# Substitutions in an antibody Fv against a poppy SUMO protein

The target was small ubiquitin-related modifier (SUMO) from Papaver: MGFGLRNRTCLPTNMSGVVVAEGSSSHVHITVKSNCVGDEVFFRMKRNSLLSKLINAYCELKGIQIVPSTFNTIRFVYDGTRIKPEDTPNQLGMENGAEIDCIVELIGGGY

The starting Fv, with its heavy and light chains each numbered sequentially, was: VH: EVQLVESGGGLVQPGGSLRLSCAASGFTLGNPWIHWVRQAPGKGLEWVASIEPEKNKTYYADSVKGRFTISADTSKNTAYLQMNSLRAEDTAVYYCARDLFPGDDGGGFYYWGQGTLVTVSS VL: DIQMTQSPSSLSASVGDRVTITCRASQSIDSDVAWYQQKPGKAPKLLIYSAPLPLSGVPSRFSGSRSGTDFTLTISSLQPEDFATYYCQQYSSSTITFGEGTKVEIK

Structure prediction before any mutation:
Amino acid sequence: MGFGLRNRTCLPTNMSGVVVAEGSSSHVHITVKSNCVGDEVFFRMKRNSLLSKLINAYCELKGIQIVPSTFNTIRFVYDGTRIKPEDTPNQLGMENGAEIDCIVELIGGGY
Amino acid sequence: EVQLVESGGGLVQPGGSLRLSCAASGFTLGNPWIHWVRQAPGKGLEWVASIEPEKNKTYYADSVKGRFTISADTSKNTAYLQMNSLRAEDTAVYYCARDLFPGDDGGGFYYWGQGTLVTVSS
Amino acid sequence: DIQMTQSPSSLSASVGDRVTITCRASQSIDSDVAWYQQKPGKAPKLLIYSAPLPLSGVPSRFSGSRSGTDFTLTISSLQPEDFATYYCQQYSSSTITFGEGTKVEIK
């Protein structure tokens, strides 16, 4: 679905008299930067969604396969701390403009 | 690499049926939603149907409700569009597509197949 | 359903021109709008999602903006490879709606 076709059905703004409970504050804009895997990537996601979804999307966009051996050489870091699979933007206190570093260890000077 | 490959298009008479397939590779069908979008010759894009395979939730455009059924077979990593009671106005190239994000976060349709042509003509 | 009224339906422009394409949503929506480029015989290509966020690898001459229910795609300096058809898409409701498309042609 992408986000939320289910979410879309719950909060239609086209119905007169329907309370719109969510606004732009339900989402956060996050930038993923890398030390050697191309340009920055900008994401918008729900504050209570797992950051593992963002990491997977980033890896798909960049052609990075996450396998046990590759996982050990690639880290996603926010505010100095490695992002855990269960973390959400809310749990880490992310606000618009939050930056995640994708850190790829370079062996032999090339990737 | 994420890939989507449609198949099953062809020529069919009005009132007939056809089943389209969308074979996925590079990701596991389950969390990501799959969409069908069609484009009549010389016309714009029209969304047809969507499925959230993990929860087995489906959504349809009004123009196809009751005639089309979207489904997914996670064991074959393939989504399907069963089209019944076909009409001339269903003639189009049918694309399958996937959102940028897996799951319900959205992000537009980043991944598209090559399309398969369905022609409904007597 | 949320209707997306896209304008113009077509335009002619020269390389180097600034091009502006507009979609109006029939009701208030958040930033749940995407923009696509499509060349003949090809599948659409996502340019911008959650307006105004451009995808990585999209040339910087493409930008999106929002003012209320009006969404705009701008190409600041048209290049030869930008001659194509452009579509907006809303994904804010239970159904998905595309704009009718804007064909950008060489003058």

Nothing here was measured: every structure and every effect on binding came from computational prediction.

The first mutant was heavy Pro102→Lys, in CDR-H3, where the proline only grazed target Lys53. Modelled with the target, it was seemingly a weaker binder, and the starting design remained the parent. No reliable pose emerged, so repulsion between the two lysines was only a possible explanation.

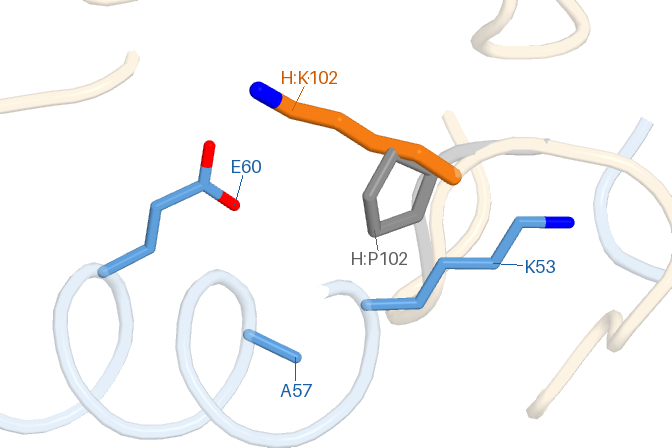
Heavy Pro102→Lys laid onto the parent's pose, with the old side chain gray, the new one orange, and target Lys53, Ala57 and Glu60 blue. Each close-up shows one of several predicted models, with close polar atoms joined by dashes; the discussion ignores those that don't recur across predictions.

Next door, heavy Phe101→Met replaced a ring that lay against Phe43 on a target strand and Lys53, Leu54 and Ala57 on a target helix. With methionine installed, the Fv was predicted to be a superior binder, and it became the parent. The pose shifted, and methionine kept all those partners but Ala57, while light Tyr49 lost its hydrogen bond to the backbone of target Phe43. A flexible hydrophobic chain may have fitted between strand and helix more comfortably than a rigid ring.

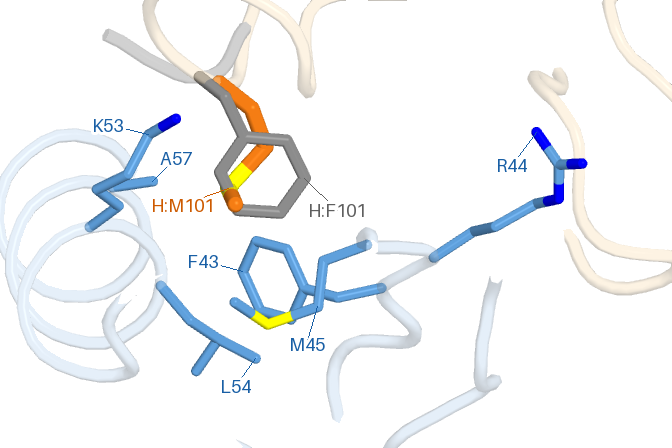
Heavy Phe101→Met among target Phe43, Met45, Lys53, Leu54 and Ala57.

Heavy Pro32→Tyr + light Ser31→Glu changed residues in CDR-H1 and CDR-L1 that had no lasting contact with the target. Predicted affinity improved, and both were carried forward. The tyrosine hydrogen-bonded to target Asn56, while the glutamate hydrogen-bonded to target His29 and formed a salt bridge with target Arg44. Elsewhere, heavy Met101 reached target Met45 and the light Gly57 backbone bonded to target Asp39, though the heavy Pro102 backbone lost a bond to target Lys53. Both new side chains plausibly helped by reaching polar partners, but neither was tested alone.

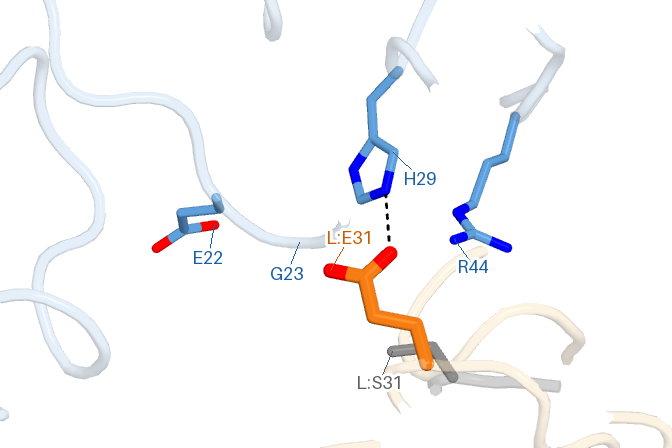
Light Ser31→Glu with target Glu22, Gly23, His29 and Arg44.

In CDR-L2, light Pro54→Leu replaced a proline resting on target Phe42. Computed affinity stayed about level with the parent's, and the proline was kept. Leucine only brushed Phe42, light Leu55 left target Leu61, and the bond from light Gly57 to target Asp39 disappeared. These contacts apparently mattered little.

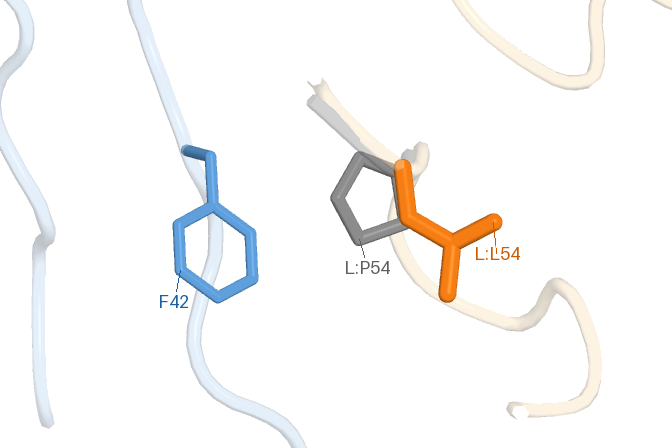
Light Pro54→Leu beside target Phe42.

Heavy Pro102→Tyr put an aromatic ring in place of a proline that now leaned on target Lys53. Modelled recognition of the target was essentially intact, and the parent stayed. The complex took a different pose, with the tyrosine against target Val41, Phe43, Ala57 and Leu61 and its backbone hydrogen-bonded to that of target Phe42. These contacts seemingly offered an alternative fit of similar quality.

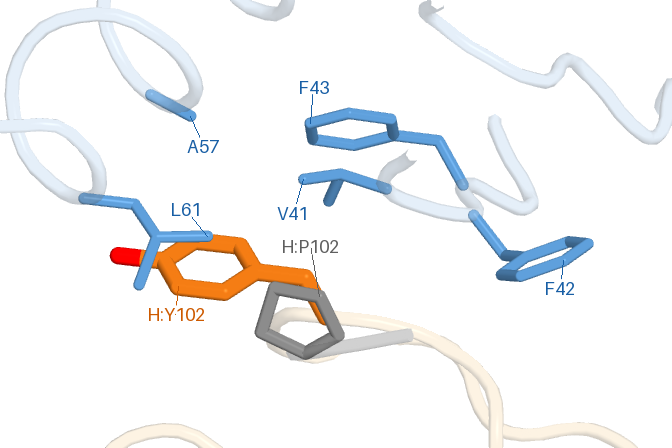
Heavy Pro102→Tyr with target Val41, Phe42, Phe43, Ala57 and Leu61, the parent laid onto the new pose.

Light Pro52→Gly removed a CDR-L2 ring that made no consistent contact with the target. In the modelled complex this mutant was seemingly a stronger binder, and it became the parent. Glycine found no partner either, and light Leu55 lost its contact with target Leu61, so the contacts did not explain the gain. A freer backbone may have let the loop settle more easily.

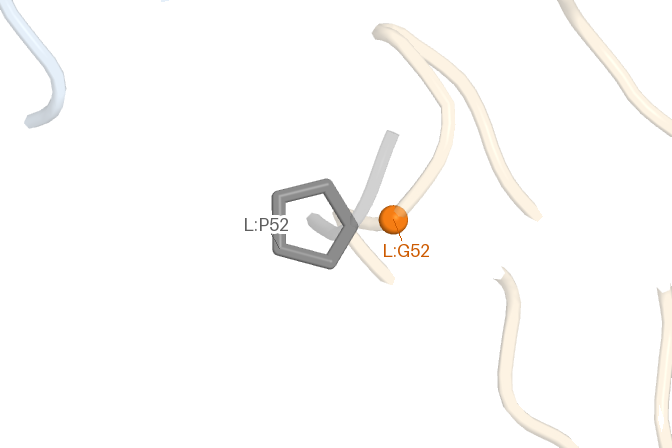
Light Pro52→Gly, with no target residue close enough to be drawn.

Heavy Asp105→Asn + heavy Tyr110→Phe made two conservative changes in CDR-H3. The aspartate had touched target Met45, hydrogen-bonded to target Ser49 and the Lys46 backbone, and formed a salt bridge with target Lys53. The tyrosine had rested on target Leu61. With the pair installed, the Fv was expected to be an inferior binder, and both were dropped. Phenylalanine still met Leu61, and asparagine kept everything except the salt bridge. The missing charge was the likeliest cause, although loss of the tyrosine hydroxyl could not be excluded.

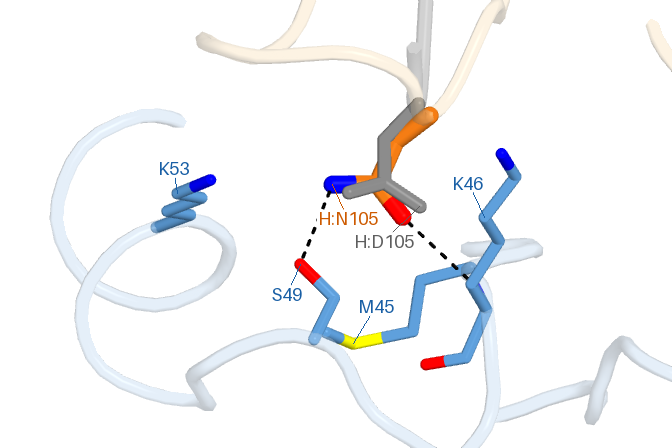
Heavy Asp105→Asn with target Met45, Lys46, Ser49 and Lys53.

Heavy Pro102→Thr + light Tyr49→Ala altered the proline against target Lys53 and a framework tyrosine that hydrogen-bonded to the backbone of target Phe42 and Arg44. Predicted affinity declined sharply, and the parent was retained. Alanine made no stable contact, while the threonine backbone bonded to Lys53. In the shifted pose, heavy Tyr111 engaged target Glu60, but heavy Tyr32 lost target Asn56 and light Pro54 lost target Phe42. Releasing the target strand probably hurt, though the two substitutions could not be separated.

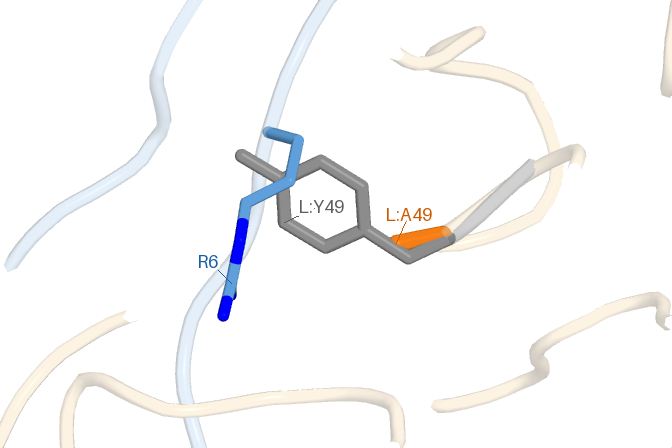
Light Tyr49→Ala with target Arg6, the parent laid onto the new pose.

Light Tyr49→Asp + light Ser50→Gln changed the same tyrosine and its CDR-L2 neighbour, which lay against target Arg44. Computed affinity fell far below the parent's, and neither was kept. Glutamine still touched Arg44, but aspartate held nothing, perhaps being too short to reach the strand. Heavy Tyr32, heavy Met101 and light Asp30 also lost their links to target Asn56, Met45 and Arg44, respectively.

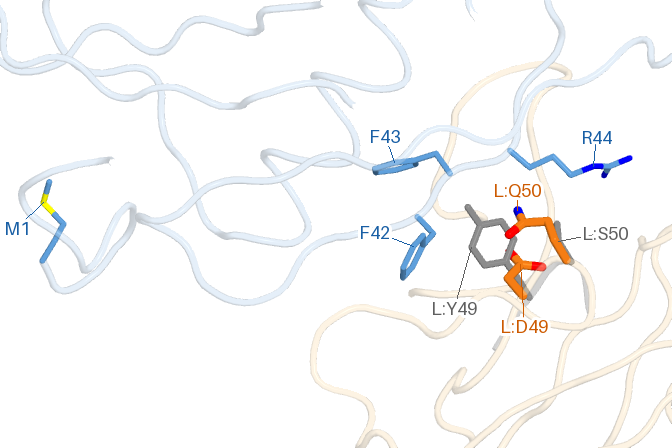
Light Tyr49→Asp + light Ser50→Gln with target Met1, Phe42, Phe43 and Arg44.

Light Tyr49→Trp + light Leu55→Phe enlarged both the strand-binding tyrosine and a CDR-L2 leucine that by now had no regular target partner. Modelled recognition was poorer, and the parent stood. Tryptophan kept the backbone bond to target Phe42 and leaned on target Phe43, but lacked the bond to Arg44. Phenylalanine reached target Leu61, while heavy Met101 lost target Met45. Tryptophan may have only partly reproduced tyrosine's hydrogen-bonding geometry, though either substitution could have contributed.

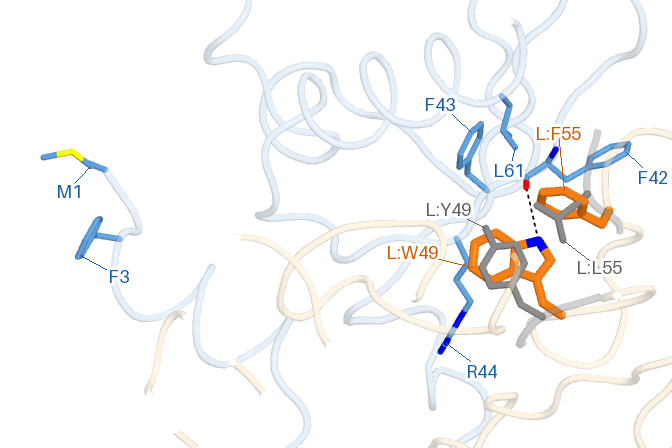
Light Tyr49→Trp + light Leu55→Phe with target Phe42, Phe43, Arg44 and Leu61.

Heavy Asp105→Tyr replaced the aspartate that engaged target Met45, Lys46, Ser49 and Lys53. Modelled with the target, the mutant was seemingly a much weaker binder, and it was discarded. Tyrosine kept none of those contacts, and the pose shifted. Heavy Asp104 lost its salt bridge to target Lys46, and heavy Tyr32 and Met101 let go of target Asn56 and Met45. A bulky neutral ring apparently could not stand in for a small acid at this lysine-flanked site.

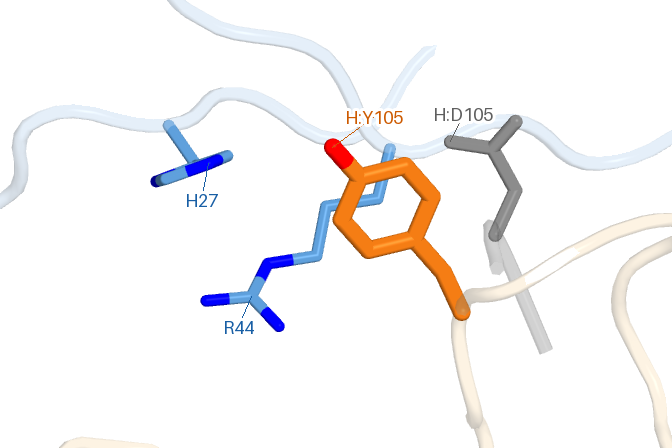
Heavy Asp105→Tyr with target His27 and Arg44, the parent laid onto the new pose.

Light Leu55→Asn put a polar side chain in place of the leucine, which had no persistent target contact. With asparagine installed, the Fv was predicted to be an inferior binder, so leucine stayed. Asparagine also lacked a partner, but light Tyr49 lost its bond to the target Arg44 backbone, and light Ser56 traded a hydrogen bond to target Lys62 for contact with target Val41. The effect was probably indirect, through the way the loop sat.

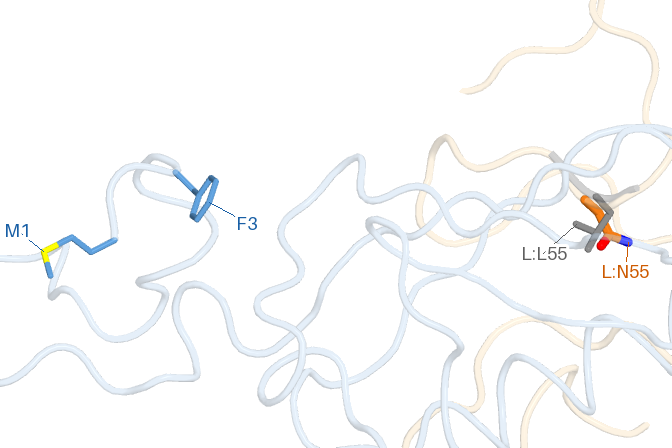
Light Leu55→Asn with target Met1 and Phe3.

Heavy Gly107→Ile added a branched side chain at a CDR-H3 position with no lasting hold on the target. Predicted affinity declined, and glycine was retained. Isoleucine gained no partner, and as the pose shifted, heavy Tyr111 bonded to target Glu60 while heavy Tyr32 lost target Asn56. The loop may have needed glycine's small size or backbone freedom.

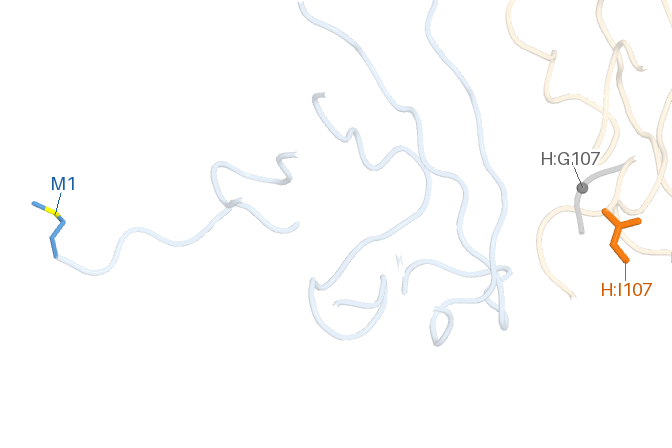
Heavy Gly107→Ile with target Met1.

Heavy Pro102→Glu + light Leu55→Ala revisited the proline on target Lys53 and the leucine without a target partner. Computed affinity stayed roughly level, and the parent was unchanged. In a shifted pose, glutamate lay against Lys53 without forming a salt bridge, alanine made no stable contact, and light Ser56 met target Leu61. The same hydrogen bonds to target Arg44 and Lys62 vanished as with light Leu55→Asn, so their loss alone did not readily explain that earlier decline, unless the glutamate compensated here.

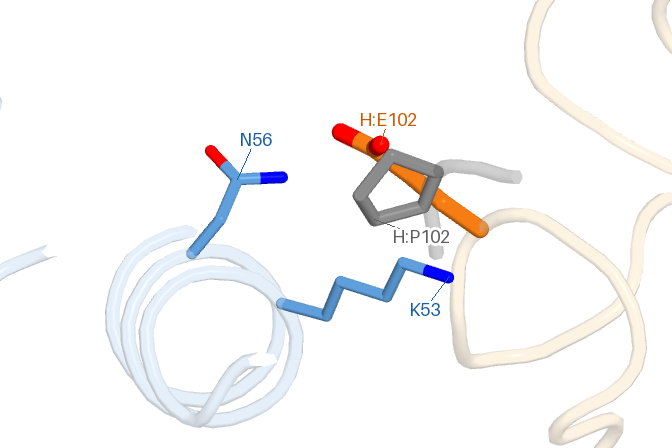
Heavy Pro102→Glu with target Lys53 and Asn56.

Light Asp32→Asn neutralised a CDR-L1 residue that formed a salt bridge with target Arg44. Predicted recognition was about the same, and the substitution was not adopted. The pose shifted, and asparagine hydrogen-bonded to Arg44. Neighbouring light Asp30 and Glu31 probably supplied enough negative charge.

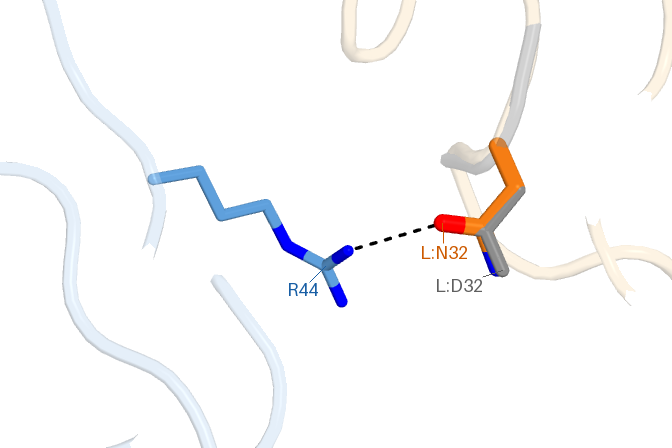
Light Asp32→Asn with target Arg44, the parent laid onto the new pose.

The best design overall carried heavy Pro32→Tyr + heavy Phe101→Met + light Ser31→Glu + light Pro52→Gly. It was predicted to bind far better than the starting Fv, with a confidently modelled interface.

Its sequence was: VH: EVQLVESGGGLVQPGGSLRLSCAASGFTLGNYWIHWVRQAPGKGLEWVASIEPEKNKTYYADSVKGRFTISADTSKNTAYLQMNSLRAEDTAVYYCARDLMPGDDGGGFYYWGQGTLVTVSS VL: DIQMTQSPSSLSASVGDRVTITCRASQSIDEDVAWYQQKPGKAPKLLIYSAGLPLSGVPSRFSGSRSGTDFTLTISSLQPEDFATYYCQQYSSSTITFGEGTKVEIK

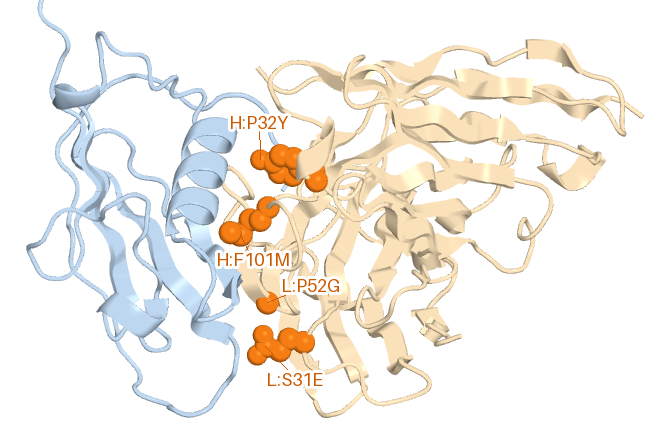
The whole final complex, with the target pale blue, the binder pale orange, and side chains that differ from the start as orange spheres.

Taken together, the predictions favored a binder that met this target's basic residues with acids and covered the hydrophobic surface between its strand and helix. A small acid was preferred at heavy 105, facing target Lys53 and Ser49, with heavy Asp104 alongside for target Lys46. An acidic cluster at light 30 to 32 served target Arg44, and there a neutral amide was tolerated at light 32. Methionine was preferred to phenylalanine at heavy 101, while heavy Leu100 and Tyr110 covered target Leu61. The favored design also used tyrosines for hydrogen bonds, from heavy 32 to target Asn56 and from light 49 to the strand's backbone.

The predictions disfavored every mutant that replaced light Tyr49, although it was never changed alone. They also argued against a bulky neutral ring at heavy 105, lysine at the otherwise fairly tolerant heavy 102, and asparagine at light 55. Even without a target contact, glycine was favored over proline at light 52 and over isoleucine at heavy 107.